Residue replacements in a nanobody designed against gluconokinase

Target, gluconokinase from Oceanospirillaceae: MNLVIMGVCGCGKSTVGERLATALNADFIEGDSFHPLENVQRMSAGTPLTDADRAPWLSRLAQELATANAAGRSKVLSCSALKRRYREQLAASGPVTFVYLQGTRDEIERRMALRQNHFMVASMVASQFEALEEPAPDEPCIRVSILQTVDQIVDQVLKALETT

Starting nanobody: EVQLVESGGGLVQPGGSLRLSCAASGFTVRRSIMGWFRQAPGQEREFVAAITGLTGETDYSDSAEGRFTISRDNAKNTVYLQMNSLKPEDTGVYFCARIHLTFSGLYVDVWGQGTQVTVSS

Predicted complex (target, then binder):
Amino acid sequence: MNLVIMGVCGCGKSTVGERLATALNADFIEGDSFHPLENVQRMSAGTPLTDADRAPWLSRLAQELATANAAGRSKVLSCSALKRRYREQLAASGPVTFVYLQGTRDEIERRMALRQNHFMVASMVASQFEALEEPAPDEPCIRVSILQTVDQIVDQVLKALETT
Amino acid sequence: EVQLVESGGGLVQPGGSLRLSCAASGFTVRRSIMGWFRQAPGQEREFVAAITGLTGETDYSDSAEGRFTISRDNAKNTVYLQMNSLKPEDTGVYFCARIHLTFSGLYVDVWGQGTQVTVSS
Repeated sequence: MNLVIMGVCGCGKSTVGERLATALNADFIEGDSFHPLENVQRMSAGTPLTDADRAPWLSRLAQELATANAAGRSKVLSCSALKRRYREQLAASGPVTFVYLQGTRDEIERRMALRQNHFMVASMVASQFEALEEPAPDEPCIRVSILQTVDQIVDQVLKALETT
Repeated sequence: EVQLVESGGGLVQPGGSLRLSCAASGFTVRRSIMGWFRQAPGQEREFVAAITGLTGETDYSDSAEGRFTISRDNAKNTVYLQMNSLKPEDTGVYFCARIHLTFSGLYVDVWGQGTQVTVSS
């Protein structure tokens, strides 16, 4: 069973993902850790990544999910996966369920401001929400609100997985 | 609980060396992009170095290149910054960080408390 924990940065993907991986006896993968050095260098120099820059990274993540499927093992992947075509690229690996951590711009901005300068936070939040293509009804997705506690989110996701 | 705890700062003369340590708990450093930032008084935090999670490849700011080395010990869940040929300009508080690549830039979701480095004669 492979899960992708998606949503804008600041929504709690890593925390929820680690908890779900423990509950499911699955490996947790931080998707950002698979970026090639070139992507890290570009972002540290202040240059945003293009879709072309992301494509090899998403392909590598899809390969990790495919390897788990072939081995009969479960993985929980943290990946923003903001665009539908990114989600389709990940799902080409085989059966994948997306868990969408949904929050408002105000809530995400408030959470990120605890760690960053406020004016930089607003720009980062705006760009993520402008890029976000929320999962459509035809996508295999469990939608949960970030206004719940982590325990409540984990329980809701686990319950939804049992009904499938 | 996710935490980063820095140590190893201190007072050093110009040209000297220091080794900073960052002990992580609540997550595995090998699975994350880890980095060091520094902050001089009255300045914003600036990027110093990063190490990629999977491959362990490293990236440095222009001011750190050739003098500083980021490394990690996965068994101890610890990240290091070896600082050589220190200059007064390197004075500041050094922070360990867990880094994410957002759609538009770097985002740090976990900071350590910082360790003071002072380079003066």

The modelled site comprised the largely helical target stretch from Asp32 to Ser44, together with Cys9, Arg54 and residues between Met112 and Ala131. All structures and binding outcomes given here were computed, and none was measured. Numbering is sequential along each chain. Replaced residues always belong to the binder, and the residues they touched to the target. Each round was built on and compared with the baseline, the best design so far.

Round 1. Tyrosine was put in place of Thr58, a CDR2 residue that grazed Leu37, and isoleucine in place of Leu101, which lay in CDR3 against His35, Asn39, Val40 and Met43. The variant was predicted to bind more weakly. Tyr58 added nothing, while Ile101 kept a backbone hydrogen bond to Asp32 but lost Asn39. Branching nearer the backbone may have fitted this surface less well.

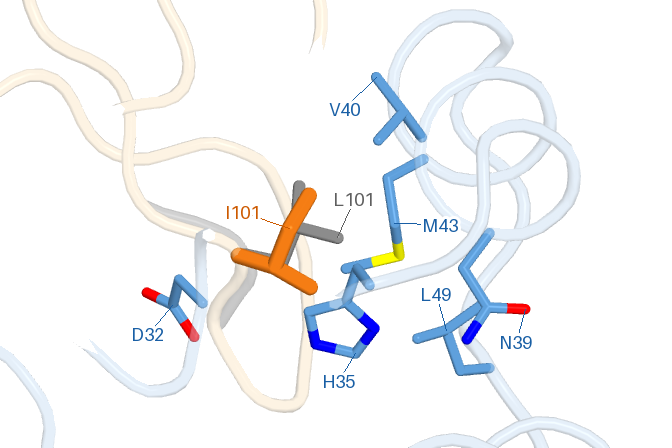
Isoleucine (orange) in place of Leu101 (gray), with target His35, Asn39, Val40 and Met43 in blue. Dashes in these pictures mark polar contacts in a single prediction; the discussion ignores those that don't recur across predictions.

Round 2. Arginine went in place of Phe27, which brushed Glu18 from CDR1, and tryptophan in place of Phe103, a CDR3 residue resting on Arg54, Lys83 and Ala131. These replacements were expected to hurt. Arg27 found no stable partner, whereas Trp103 added Tyr86 and Ser127. The contacts did not explain the result, though removing Phe27 may have unsettled its loop.

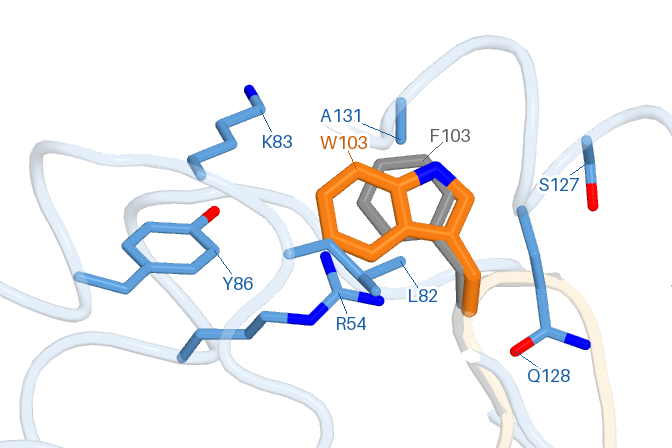
Tryptophan in place of Phe103, near target Arg54, Lys83, Tyr86 and Ala131.

Round 3. The variant carried glutamate in place of Asp59 (CDR2), which touched Gln41 and hydrogen-bonded to Ser44, and glutamine in place of Thr102 (CDR3), which met Cys9 and Met124. Weaker binding was predicted. Gln102 kept both partners, and Glu59 reached Val40 but lost the Ser44 bond, perhaps because the longer acid overshot it.

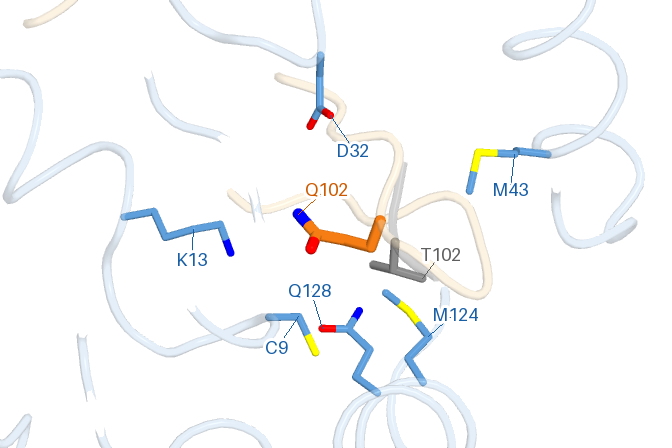
Glutamine in place of Thr102, beside target Cys9 and Met124.

Round 4. Valine was tried in place of Ile33 (CDR1), which leaned on Asp32, with asparagine in place of Thr52 (CDR2), which skimmed His35, Leu37 and Val40. The pair was expected to hurt. Asn52 bonded to the Ser33 backbone and packed against Leu37, but Val33 left Asp32, and binder Asp59 lost its Ser44 bond. The losses may have outweighed the gains.

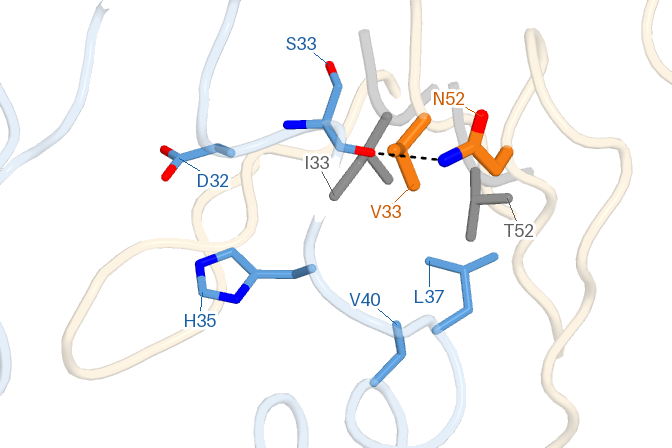
Asparagine in place of Thr52 and valine in place of Ile33, with target Asp32, Ser33 and Leu37.

Round 5. The only replacement was threonine in place of Leu101, the side chain set against His35, Asn39, Val40 and Met43. This design was predicted to bind far more weakly. It could not be placed reliably on the target, so no new contacts could be read. A short polar residue probably could not supply leucine's hydrophobic packing.

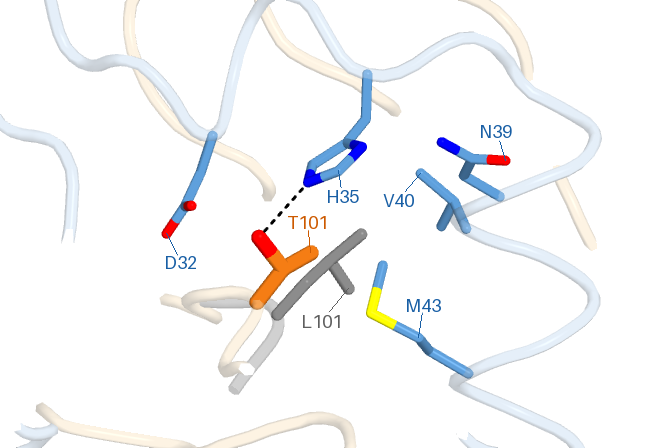
Threonine in place of Leu101, with target His35, Val40 and Met43.

Round 6. CDR3 received isoleucine in place of Tyr107, which spanned Cys9, Met112, Gln116 and Met124, and glutamine in place of Val108, whose backbone bonded to Gln116. The prediction was for weaker binding. Gln108 preserved that bond, but Ile107 reached only Met124, suggesting that this broad patch suited a ring.

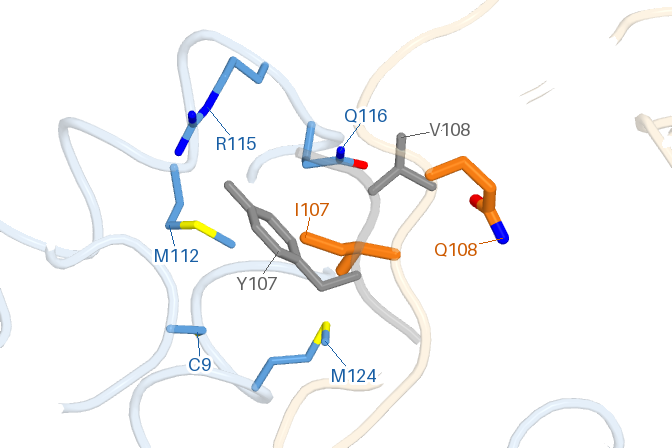
Isoleucine in place of Tyr107 and glutamine in place of Val108, near target Met112, Gln116 and Met124.

Round 7. Lysine stood in place of Arg31 (CDR1), which lightly touched Phe28, Glu30 and Ser33, and methionine in place of Ser104 (CDR3), which hydrogen-bonded to Ser127. Predicted binding was essentially unchanged, and the starting design remained the baseline. Lys31 stayed peripheral, while Met104 exchanged the bond for packing against Pro48 and Ser127, possibly an even trade.

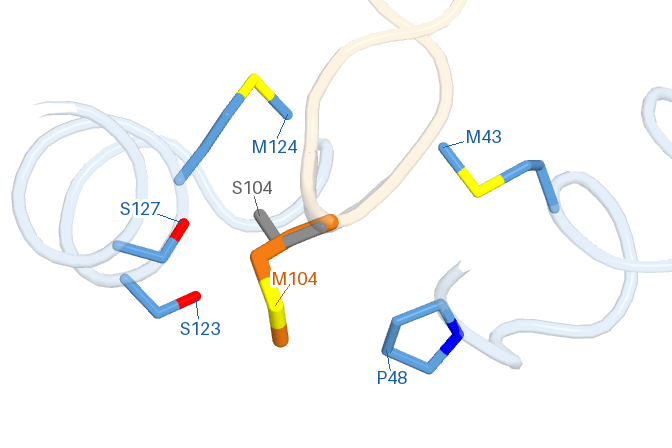
Methionine in place of Ser104, with target Pro48 and Ser127.

Round 8. CDR1 took tyrosine in place of both Arg31, at the fringe of Phe28, Glu30 and Ser33, and Ser32, which just reached Ser33. The design was predicted to bind more tightly and became the baseline. Tyr31 lay against Phe28 and bonded through its backbone to Ser33. Tyr32 covered Ser14, Glu18, Phe28 and Glu30 and hydrogen-bonded to Glu18. Together the rings appeared to turn a loose edge into a packed surface.

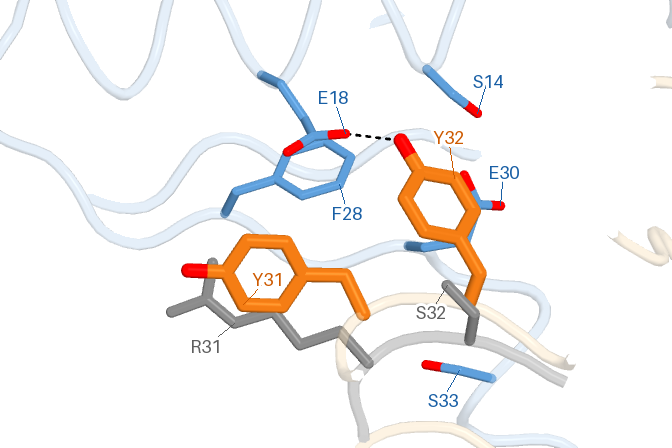
Tyrosines in place of Arg31 and Ser32, with target Ser14, Glu18, Phe28 and Glu30.

Round 9. Serine returned in place of Tyr32, the ring bonded to Glu18, and isoleucine went in place of Val108, the backbone partner of Gln116. The combination was expected to hurt greatly. Ser32 only grazed Ser33, Ile108 held no lasting contact, and binder Tyr31 came off Phe28. Loss of CDR1 packing was a likely cause, although the replacements were not separated.

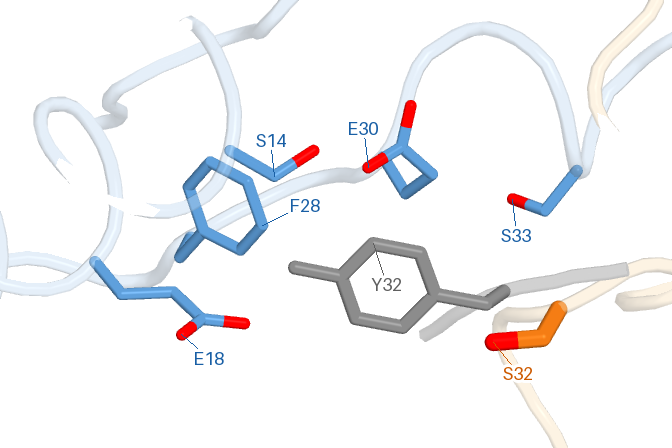
Serine in place of Tyr32, near target Glu18, Phe28 and Ser33.

Round 10. Histidine was introduced in place of both Leu106, which sat in CDR3 against Met43 and Ser44, and Tyr107, which covered Cys9, Met112, Gln116 and Met124. Much weaker binding was predicted. His107 retained those partners and added a bond to Gln116, but His106 scarcely reached its own. A polar ring may have been a poor match for the nonpolar Met43.

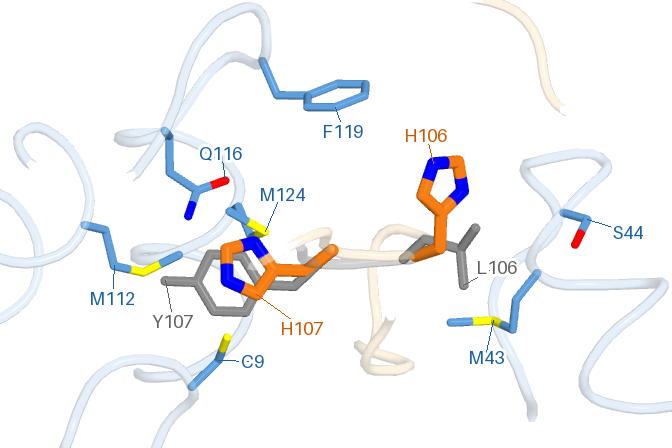
Histidines in place of Leu106 and Tyr107, with target Met43, Ser44, Met112 and Gln116.

Round 11. Arginine was put in place of Tyr32, which covered Ser14, Glu18, Phe28 and Glu30, and aspartate in place of Ser104, the partner of Ser127. The variant was predicted to bind far more weakly. Arg32 formed salt bridges with Glu18 and Glu30, and Asp104 kept the Ser127 bond, but CDR1 no longer packed against Phe28. Charge pairing may not have made up for the ring, or burying the new acid may have been costly.

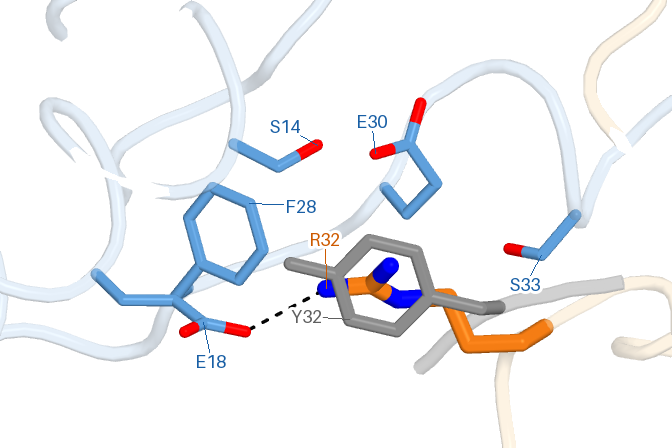
Arginine in place of Tyr32, beside target Glu18, Phe28 and Glu30.

Round 12. CDR3 was given asparagine in place of Arg98, which brushed Ser14, and isoleucine in place of Val108, backbone-bonded to Gln116. The pair was expected to help, and both entered the baseline. Asn98 made no persistent contact, Ile108 packed against Phe119, and binder Thr28 gained a bond to Glu18. Since Ile108 had found no partner in round 9, its surroundings probably mattered, and removing the arginine may have let the loop resettle.

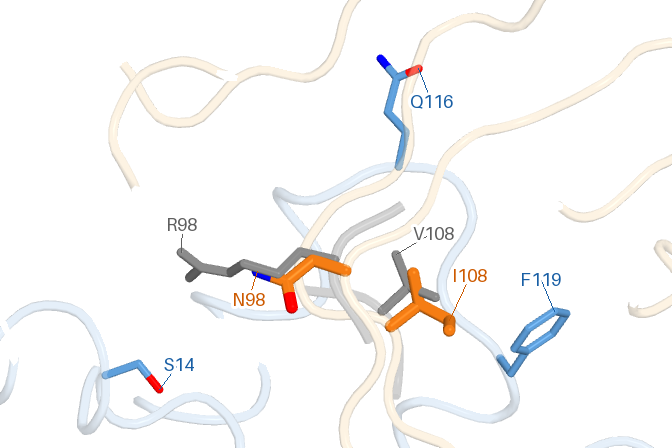
Isoleucine in place of Val108 and asparagine in place of Arg98, with target Ser14, Gln116 and Phe119.

Round 13. Serine in place of Tyr32, which still held Glu18 and its neighbours, was combined with asparagine in place of Thr52, which by now touched Leu37 and bonded to the Ser33 backbone. Predicted binding weakened sharply. Asn52 reproduced threonine's contacts, whereas Ser32 merely skimmed Ser33, and binder Thr28 and Tyr31 both lost Glu18. This pointed to the missing ring.

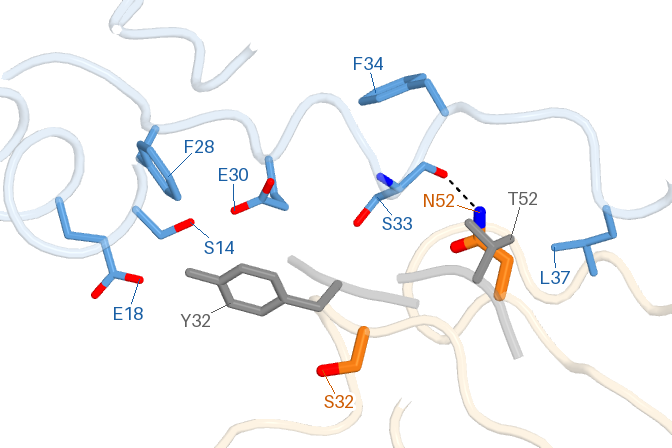
Serine in place of Tyr32 and asparagine in place of Thr52, near target Glu18, Ser33 and Leu37.

Round 14. Asparagine went in place of Leu106, then in contact with Val40, Met43 and Ser44. This single replacement was expected to hurt badly. Asn106 kept Met43 and hydrogen-bonded to Ser44 but lost Val40. As the two side chains are similar in size, the position seemed to need nonpolar surface more than an added bond.

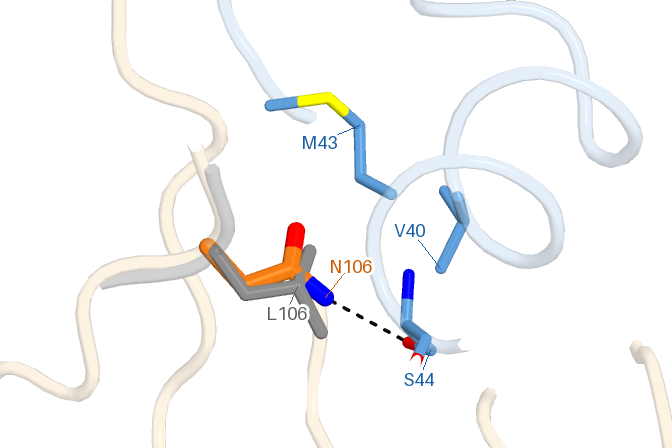
Asparagine in place of Leu106, with target Val40, Met43 and Ser44.

Round 15. Asparagine was tested alone in place of Thr52, the partner of Leu37 and the Ser33 backbone. The design was predicted to bind more tightly and was adopted as the baseline. Asn52 kept only the Ser33 bond, but new bonds ran from the CDR1 backbone to Glu18 and Ser33, suggesting a better seating of that loop. The setbacks of rounds 4 and 13 therefore probably reflected the accompanying replacements or, in round 4, the earlier baseline.

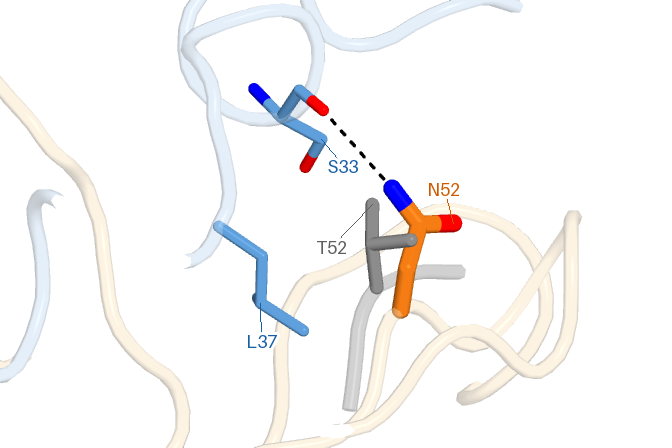
Asparagine in place of Thr52, beside target Ser33 and Leu37.

Round 16. Arginine was set in place of both Asp59, now against Leu37, and His100, a CDR3 residue that touched Glu30 and hydrogen-bonded to Asp32. The variant was predicted to bind more weakly. Arg59 formed a salt bridge with Glu38 and Arg100 one with Glu30, but histidine's Asp32 bond disappeared. Desolvating and ordering these long side chains may have cost more than the bridges returned.

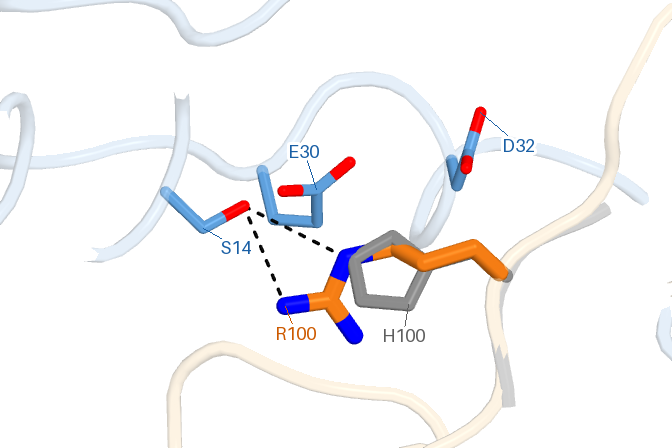
Arginine in place of His100, with target Ser14, Glu30 and Asp32.

Round 17. Isoleucine stood in place of Tyr32, which lay on Ser14, Glu18 and Glu30 and bonded to Glu18. Far weaker binding was expected. Ile32 only brushed Ser33, and binder Thr28 and Tyr31 again let go of Glu18. Hydrophobicity alone apparently could not replace tyrosine's reach, flat ring and hydroxyl.

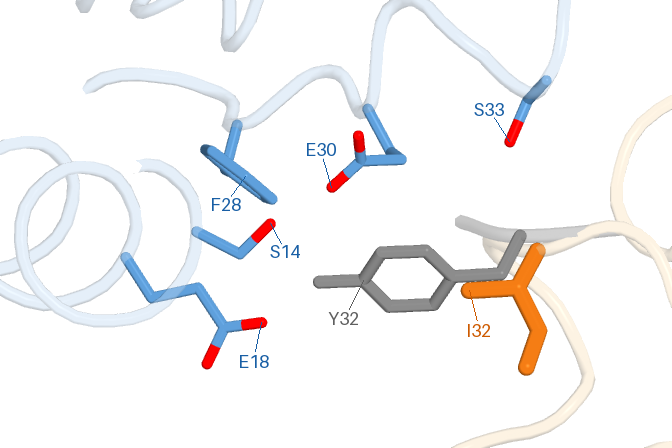
Isoleucine in place of Tyr32, near target Ser14, Glu18, Glu30 and Ser33.

Round 18. Alanine was put in place of Leu106, which rested on Met43 and Ser44. The replacement was expected to hurt. Ala106 touched only Met43, and binder Tyr107 and Trp111 lost bonds to Arg115 and Asn117, respectively. A methyl group was probably too small, though the penalty was milder than for the polar variants on earlier baselines.

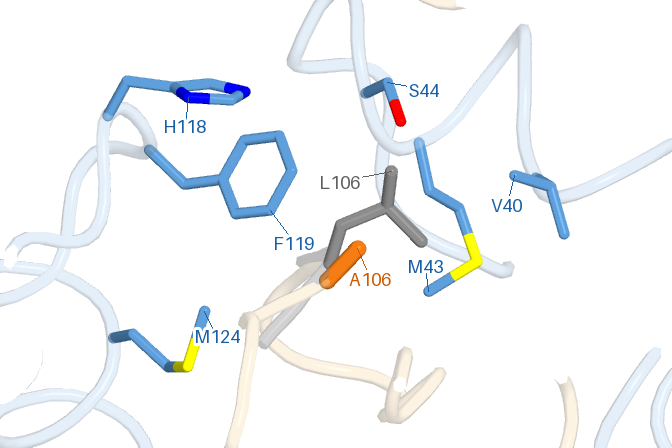
Alanine in place of Leu106, with target Met43 and Ser44.

The best design overall was that of round 15: EVQLVESGGGLVQPGGSLRLSCAASGFTVRYYIMGWFRQAPGQEREFVAAINGLTGETDYSDSAEGRFTISRDNAKNTVYLQMNSLKPEDTGVYFCANIHLTFSGLYIDVWGQGTQVTVSS

It carried tyrosines in place of Arg31 and Ser32, asparagines in place of Thr52 and Arg98, and isoleucine in place of Val108. Its interface was modelled with confidence, and it was predicted to bind far more tightly than the starting nanobody.

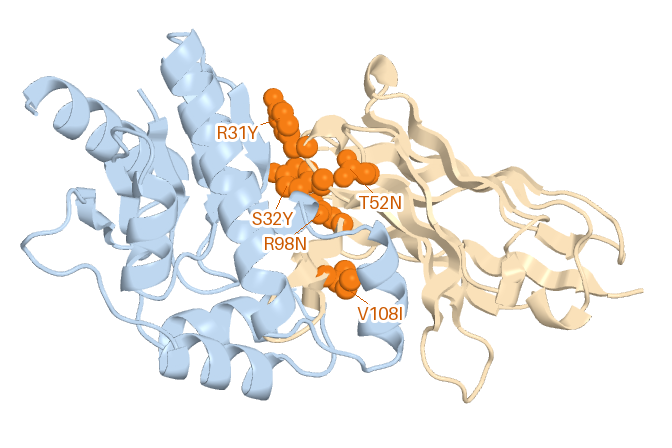
The final complex, with the target pale blue, the binder pale orange and side chains differing from the start as orange spheres.

In CDR1, the predictions favored tyrosine at binder position 32, lying across target Ser14, Glu18 and Glu30, with a second tyrosine at 31 against target Phe28. In CDR3 they favored leucines at 101 and 106, both facing the target helix that bears Met43. Binder Asn52 was expected to help in this setting, while Asn98 and Ile108 were supported only as a pair. The case for keeping binder His100, Phe103 and Tyr107 was less direct, because each was replaced only alongside another residue.

The predictions argued against serine, isoleucine and probably arginine at position 32, beta-branched residues at 101, and polar or very small residues at 106. Neither variant that introduced arginine salt bridges was predicted to bind more tightly. Even beside its acidic residues, the modelled target favored close aromatic packing backed by hydrogen bonds.